# Mutating a nanobody against IMP dehydrogenase

The surface this nanobody covers is a patch of loops, helix and strand on IMP dehydrogenase from the Bacteroidota/Chlorobiota group, possibly a single domain of the enzyme. Charged and hydrophobic side chains lie close together there. All structures and outcomes here come from computation, not from experiment.

Target sequence: MTSRRARAGRRWRMSSIGALVKEHPLYTVSGSLTVLETARYMTEKNVGALPVVDANQLVGIFSERDMVTRVIAKGLDPKTLLTRDVMTTRLVVAQMDESLDDCLLKMQQAHCRHMPVVKGEHLVGFVSLRDLLQLDITAKDESLEYLHSYIYTVPPGMAKRYETH

Starting nanobody: QVQLVESGGGLVQAEGSLRLSCLVSGDISDFLAMGWYRQAPGKQREFVARIDDDGNTLYADSVRGRFTISKDNSKKTLYLQMGSLQPEDTAVYYCRLVDTKIYWGQGTQVTVSS

Structure prediction before any mutation:
Amino acid sequence: MTSRRARAGRRWRMSSIGALVKEHPLYTVSGSLTVLETARYMTEKNVGALPVVDANQLVGIFSERDMVTRVIAKGLDPKTLLTRDVMTTRLVVAQMDESLDDCLLKMQQAHCRHMPVVKGEHLVGFVSLRDLLQLDITAKDESLEYLHSYIYTVPPGMAKRYETH
Amino acid sequence: QVQLVESGGGLVQAEGSLRLSCLVSGDISDFLAMGWYRQAPGKQREFVARIDDDGNTLYADSVRGRFTISKDNSKKTLYLQMGSLQPEDTAVYYCRLVDTKIYWGQGTQVTVSS
Repeated sequence: MTSRRARAGRRWRMSSIGALVKEHPLYTVSGSLTVLETARYMTEKNVGALPVVDANQLVGIFSERDMVTRVIAKGLDPKTLLTRDVMTTRLVVAQMDESLDDCLLKMQQAHCRHMPVVKGEHLVGFVSLRDLLQLDITAKDESLEYLHSYIYTVPPGMAKRYETH
Repeated sequence: QVQLVESGGGLVQAEGSLRLSCLVSGDISDFLAMGWYRQAPGKQREFVARIDDDGNTLYADSVRGRFTISKDNSKKTLYLQMGSLQPEDTAVYYCRLVDTKIYWGQGTQVTVSS
């Protein structure tokens, strides 16, 4: 018997974490960059976090949260501080073949907002909690559409169309 | 003012072991990260190992499995236990502390003979 989740959407069956990361560019930085250089790169790429890779090995994550808590709040100078000085090194990772549901649970249990995706020991992707939640909501919303409409908007059959012009 | 004093370097034969110490003098209530870097003659300084304020460690690939970084907060001392030493490990080893500023020691020489 297929679970309701397994049958809820073909996008969900195609939604191993490996399939998701193929749709996103993988941006990385070296731990030898200054925090300022890393922050400029994050801004250029419009990302809230980056995997840190040295000698082709994933060594950490640097995030906006690390910037606030480990750099700015400590009064450290991002122009001279190295990314490896302040990056997160206790990593929670996913293998490419893990399901999105398992990855969501893992991220929630670890209280992390970003997770590297690996094939064996090789970094192949990087995902945010937001990315997973948006896909998870879409897949589940086909079964939860009524509830979401009821709680946060008027029911579709009761909605007045305010776009009449 | 914070000073870092390295000790424990010296000459050792290949496959031997050494333990480096970095004594932190001065008043430090917290530190964000503490680590070791090394510089061989004619080469750029390179990262060796780091331990952060939560005790999480990070190692360069070239030393993983052979070196162990640790600290003793009560003695304000950072350690690097170096095992299975090879001639390529020959370098001046520097400790680095990150707190409200970045501090470097003056270095200790490690020479590994074949």

Residues are numbered sequentially along each chain, not by an antibody scheme. At the start, the binder's three variable loops, CDR1 to CDR3, all touch the target, as does its framework. Each step mutates the binder and is compared with the best design so far.

## Tryptophan in place of Asp54

Q: Is tryptophan in place of Asp54 predicted to make the binder–target association less stable?

A: Yes, association becomes less stable in the model. This CDR2 aspartate has no steady contact with the target, and the mutant cannot be placed with confidence. The contacts do not explain the loss, and Asp54 stays.

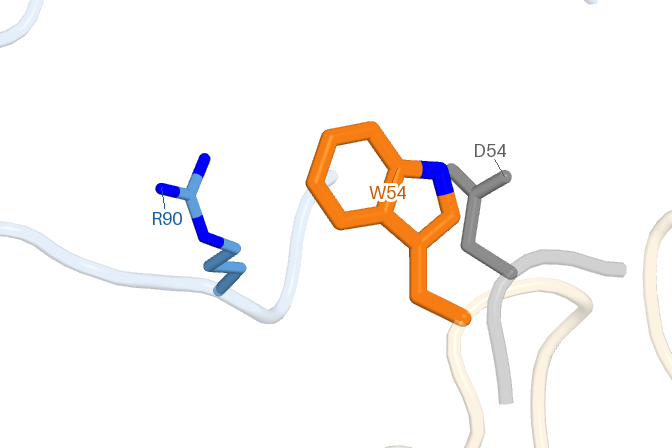
Tryptophan in place of Asp54 near the target's Arg90, with the old side chain gray, the new one orange and target residues blue. The close-ups each come from a single predicted structure, whose polar contacts are dashed; some don't hold up in repeat predictions, and the text doesn't count them.

## Leucine in place of Val98

Q: In what direction, if any, would leucine in place of Val98 move predicted binding?

A: Downward. In CDR3, Val98 rests against the target's Leu76 and Asp85. Leucine is also hydrophobic but gives no reliable pose, perhaps because its longer side chain fits this spot poorly. Valine is kept.

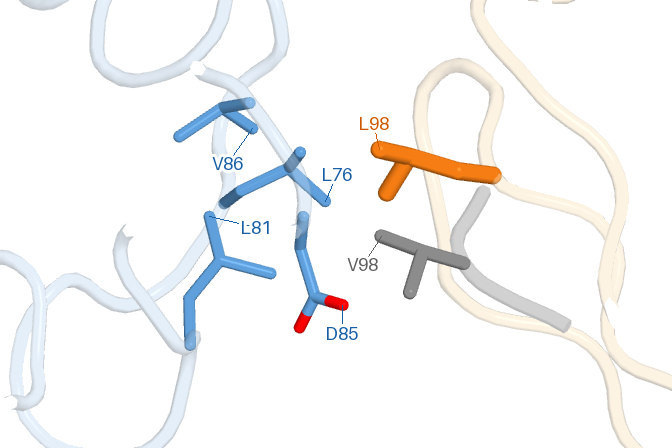
Leucine in place of Val98, with the target's Leu76, Leu81, Asp85 and Val86.

## Leucine in place of Ile102

Q: What does leucine in place of Ile102 do to modelled binding?

A: It weakens it. This CDR3 isoleucine lies against the target's Thr80 and Leu81, whereas the leucine mutant has no convincing placement. The two differ only in where they branch, so shape probably matters here. Isoleucine remains.

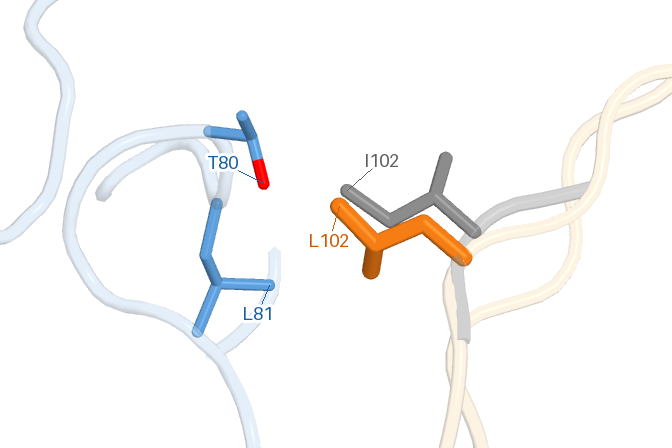
Leucine in place of Ile102, beside the target's Thr80 and Leu81.

## Serine in place of Asn56

Q: Is serine in place of Asn56 expected to destabilize the association?

A: Yes, the computed association is less stable. Asn56, in CDR2, only grazes the target's Thr89 and Arg90, and with serine the pose is uncertain. A shorter side chain may lose even that light touch. The mutation is dropped.

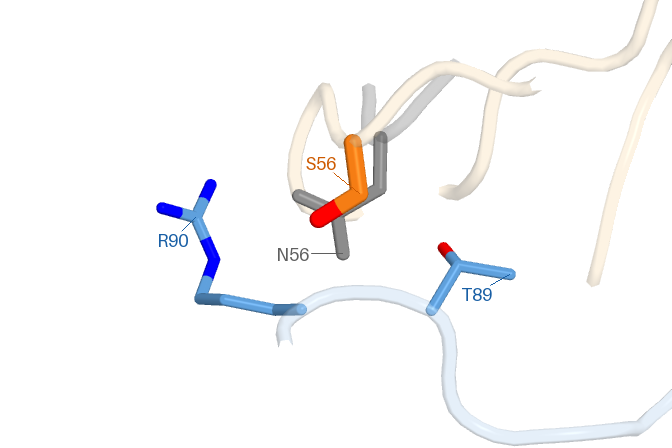
Serine in place of Asn56, near the target's Thr89 and Arg90.

## Valine in place of Leu32

Q: Which way, if at all, would valine in place of Leu32 move predicted binding?

A: Upward. Leucine at this CDR1 position merely brushes the target's Arg70, Leu76 and Val86, while valine settles against its Lys74 and Val86. The more compact side chain seems to let the surfaces meet closely. This becomes the best design so far.

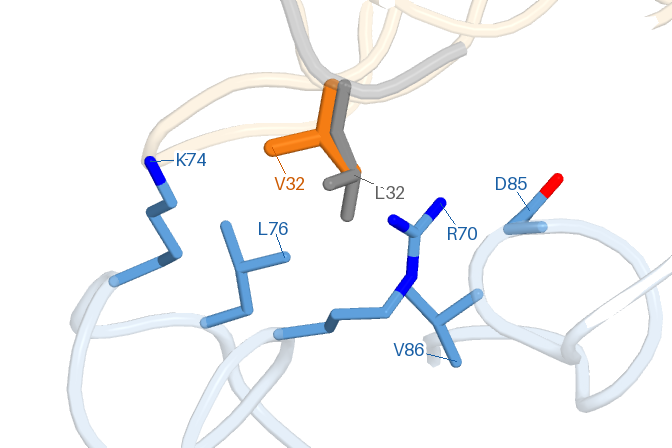
Valine in place of Leu32, among the target's Arg70, Lys74, Leu76, Asp85 and Val86.

## Phenylalanine in place of Val98

Q: What does phenylalanine in place of Val98 do to computed binding?

A: It weakens it greatly. Val98 now leans on the target's Asp85, and the aromatic mutant finds no dependable pose. Taken with the leucine result, this suggests little room for a larger side chain. Valine stays.

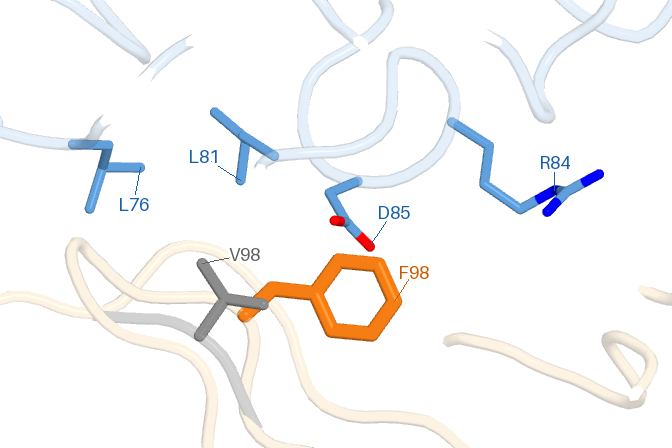
Phenylalanine in place of Val98, laid onto the earlier design's pose, with the target's Leu76, Leu81, Arg84 and Asp85.

## Tryptophan in place of Thr100

Q: Does tryptophan in place of Thr100 make the modelled association less stable?

A: Yes, much less stable. This CDR3 threonine skims the target's Lys74, Gly75 and Leu76. With tryptophan the binder's position is unclear, possibly because the large ring crowds that edge of the interface. Threonine is retained.

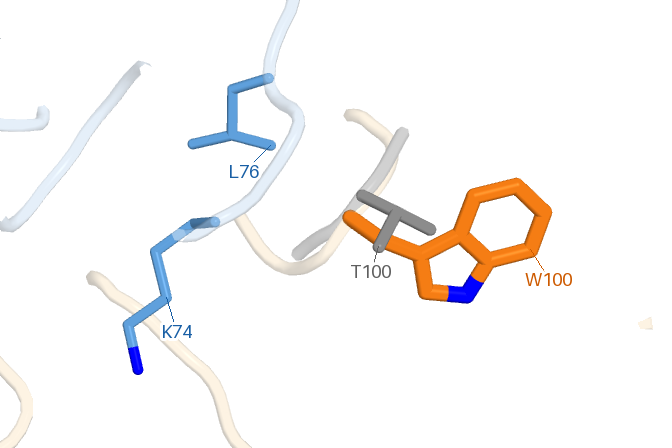
Tryptophan in place of Thr100, near the target's Lys74 and Leu76.

## Phenylalanine in place of Arg50

Q: In what direction, if any, would phenylalanine in place of Arg50 move expected binding?

A: Sharply downward. From CDR2, Arg50 hydrogen-bonds to the target's Thr89 and to the backbone of its Arg84. A phenylalanine side chain can make neither bond, which may be why no trustworthy pose emerges. Arginine stays.

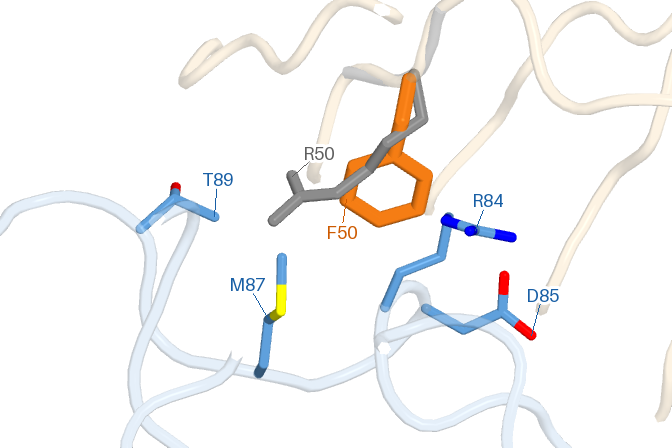
Phenylalanine in place of Arg50, laid onto the earlier design's pose, with the target's Arg84, Asp85, Met87 and Thr89.

## Aspartate in place of Asn56

Q: What does aspartate in place of Asn56 do to predicted binding?

A: It strengthens it. Asparagine by now rests against the target's Arg90. Aspartate, nearly the same shape but negative, keeps that contact and adds a salt bridge. The binder's Asp53 and Asp54 also gain salt bridges, to the target's Lys74 and Arg70 respectively. An acidic CDR2 appears to suit this basic patch, and the mutation is carried forward.

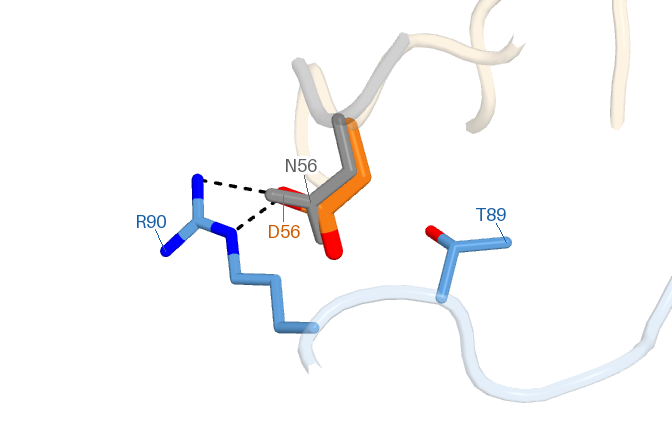
Aspartate in place of Asn56, beside the target's Thr89 and Arg90.

## Glutamate in place of Asp53

Q: Is glutamate in place of Asp53 predicted to make the association less stable?

A: No, modelled stability is about the same. This CDR2 aspartate forms salt bridges with the target's Arg70 and Lys74, while the longer glutamate keeps only the one to Lys74. Preserving the charge may be enough. With no clear gain, Asp53 stays.

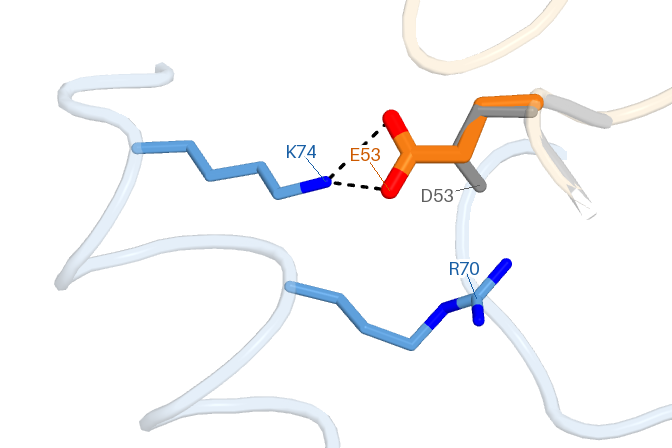
Glutamate in place of Asp53, with the target's Arg70 and Lys74.

## Glycine in place of Asp56

Q: Which way, if at all, would glycine in place of Asp56 move computed binding?

A: Far downward. The packing and salt bridge with the target's Arg90 give way to faint contact with its Thr89 and Arg90. The binder's Val32 shifts from the target's Leu76 to Arg70 and Lys74, and the binder's Asp30 gains a backbone hydrogen bond to that lysine. Meanwhile, binder residues Ala33 and Tyr37 lose their contacts with the target's Asp85 and Arg84. Asp56 seems to steady the whole arrangement, and it is kept.

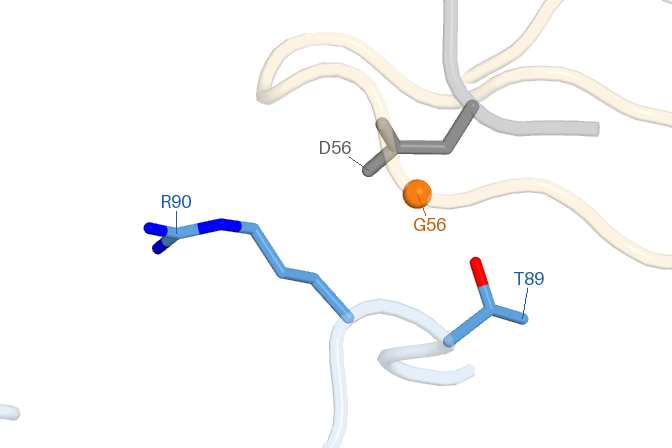
Glycine in place of Asp56, near the target's Thr89 and Arg90.

## Asparagine in place of Val98, tryptophan in place of Ile102

Q: What do asparagine in place of Val98 and tryptophan in place of Ile102 do to modelled binding?

A: They weaken it greatly. Val98 at this point lightly touches the target's Leu81 and Asp85, and Ile102 sits against its Thr80. The double mutant has no reliable placement. Added polarity, added bulk or both could be responsible, and neither mutation is kept.

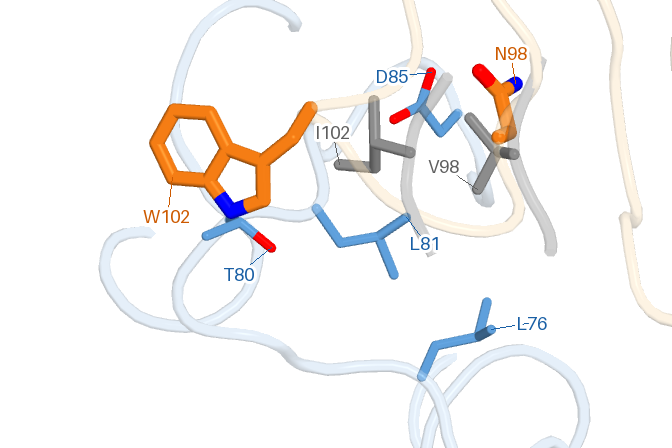
Asparagine in place of Val98 and tryptophan in place of Ile102, laid onto the earlier design's pose, with the target's Leu76, Thr80, Leu81 and Asp85.

## Glutamine in place of Asp56, arginine in place of Leu58

Q: Are glutamine in place of Asp56 and arginine in place of Leu58 expected to destabilize the association?

A: Yes, the predicted association is far less stable. Asp56 pairs with the target's Arg90, and Leu58, also in CDR2, nestles against its Val59 and Met87. The mutant, whose pose is unresolved, both removes the acid and puts a charge at a hydrophobic contact. Either could matter, and both mutations are discarded.

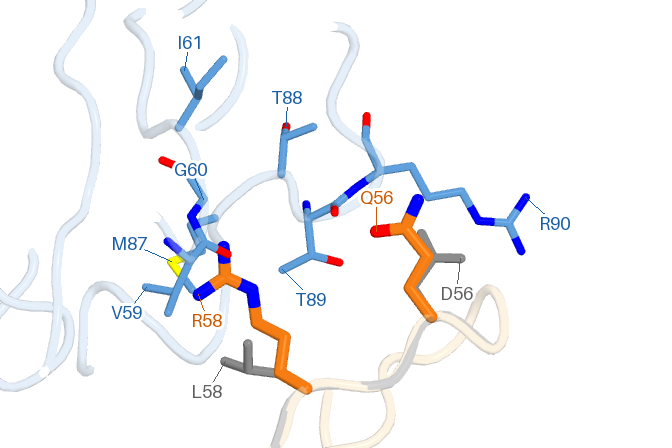
Glutamine in place of Asp56 and arginine in place of Leu58, laid onto the earlier design's pose, with target residues including Val59, Met87 and Arg90.

## Tryptophan in place of Val32

Q: In what direction, if any, would tryptophan in place of Val32 move predicted binding?

A: Steeply downward. Val32 now contacts the target's Leu76, and tryptophan yields no credible pose. Valine outperforms both larger residues tried here, which suggests that space is tight. It stays.

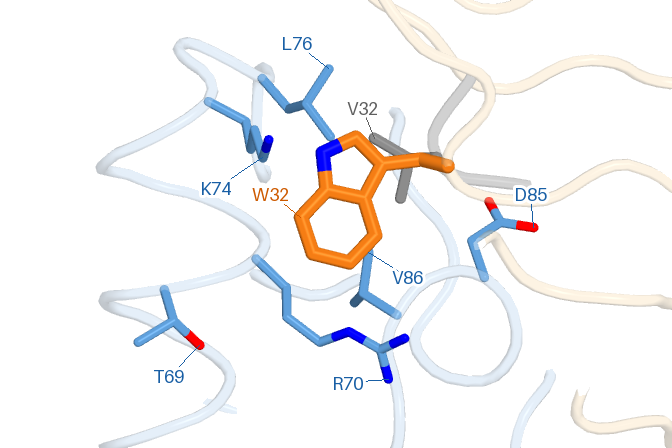
Tryptophan in place of Val32, among target residues including Arg70, Lys74, Leu76 and Val86.

## Glutamine in place of Arg50, arginine in place of Asp99

Q: What do glutamine in place of Arg50 and arginine in place of Asp99 do to computed binding?

A: They weaken it. Glutamine keeps the hydrogen bond to the backbone of the target's Arg84 and removes a like charge near its Arg70, but loses the bond to its Thr89. Position 99, in CDR3, only grazes the target's Leu76 either way. The binder's Val98 gains packing against the target's Asp85 as Ala33 loses it, and the binder's Asp54 loses its salt bridge. The missing bonds may contribute, but the two mutations cannot be judged separately. Neither is kept.

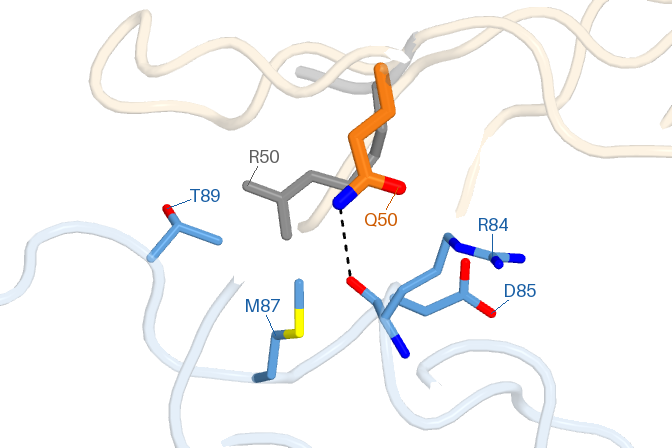
Glutamine in place of Arg50, with the target's Arg84, Asp85, Met87 and Thr89.

## Tryptophan in place of Asp54, glutamate in place of Asp99

Q: Do tryptophan in place of Asp54 and glutamate in place of Asp99 make the modelled association less stable?

A: No, it becomes more stable. Position 54 trades its salt bridge with the target's Arg70 for a backbone hydrogen bond to the target's Arg90. Glu99, like the aspartate, just brushes the target's Leu76, and the binder's Val98 closes against the target's Asp85. Tryptophan alone lowered predicted binding in the starting design, so its effect may depend on Glu99 or on the mutations adopted since. Neither change earns sole credit, and both are carried forward.

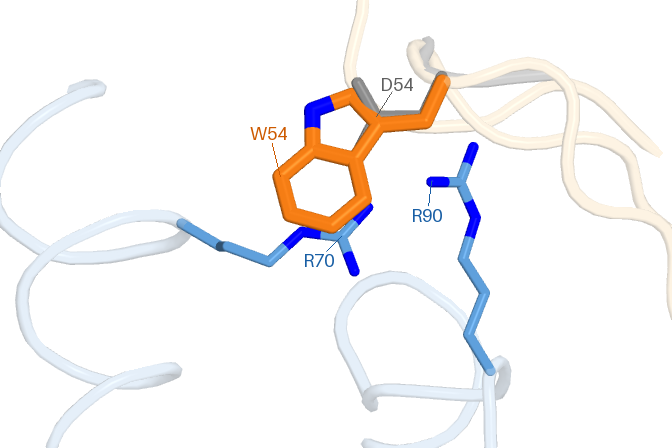
Tryptophan in place of Asp54, with the target's Arg70 and Arg90.

## Serine in place of Asp30

Q: Which way, if at all, would serine in place of Asp30 move expected binding?

A: Neither way; it stays about level. Neither residue at this CDR1 position keeps a steady contact with the target, which probably explains why the charge matters little. Asp30 remains.

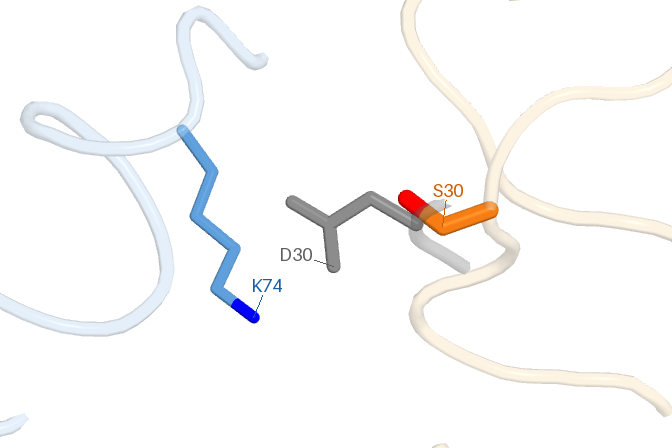
Serine in place of Asp30, with the target's Lys74.

## Lysine in place of Arg96

Q: What does lysine in place of Arg96 do to predicted binding?

A: It weakens it greatly. Lysine keeps this CDR3 position's salt bridge with the target's Asp85 but loses arginine's packing against the target's Leu82. The binder's Val98 gains contact with the target's Leu76 and Leu81, and its Ile102 with the latter. However, binder residues Val32, Ala33 and Tyr37 lose their respective contacts with the target's Leu76, Asp85 and Arg84. Arginine's broad, flat tip seems to matter beyond its charge, and Arg96 stays.

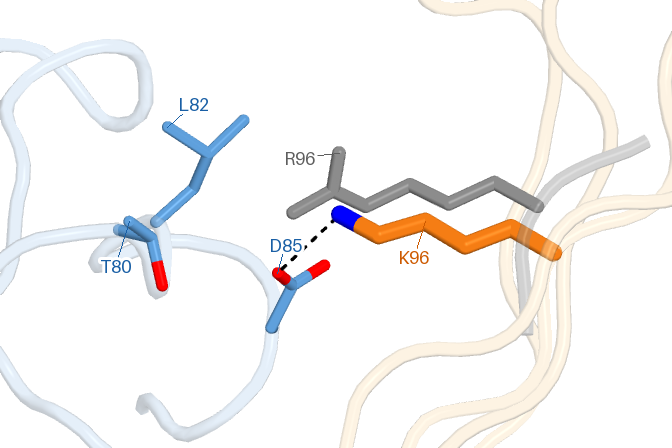
Lysine in place of Arg96, with the target's Thr80, Leu82 and Asp85.

## The resulting design

The best design overall carries Val32, Trp54, Asp56 and Glu99. It is predicted to bind far better than the starting nanobody, although its modelled interface is only moderately confident.

Final sequence: QVQLVESGGGLVQAEGSLRLSCLVSGDISDFVAMGWYRQAPGKQREFVARIDDWGDTLYADSVRGRFTISKDNSKKTLYLQMGSLQPEDTAVYYCRLVETKIYWGQGTQVTVSS

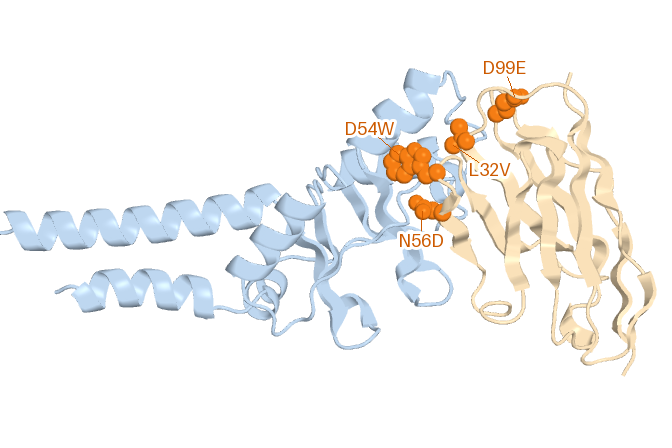
The whole final complex, with the target pale blue, the binder pale orange and side chains that differ from the start as orange spheres.

## What this target wants from a binder

The predictions favor acidic CDR2 residues facing the target's basic side chains. The binder's Asp56 pairs with the target's Arg90, Asp52 with its Arg70, and Asp53 with its Arg70 and Lys74. Glutamate serves about as well at 53.

They also favor two binder arginines. Arg50 hydrogen-bonds to the target's Thr89 and Arg84 backbone, despite lying near its Arg70. Arg96 combines a salt bridge to the target's Asp85 with packing against its Leu82.

Around these, the models prefer modest hydrophobic side chains: Val32 against the target's Leu76, Val98 against its Asp85, and Ile102 against its Thr80. The binder's Ala33, Tyr37, Phe47 and Leu58 also contact the target, but none is tested alone. Trp54 and Glu99 are supported only as a pair in this background.

The predictions argue against large aromatic rings at binder positions 32, 50, 98 and 100, and against removing the acid at 56. Even conservative swaps at 96, 98 and 102 lower computed binding.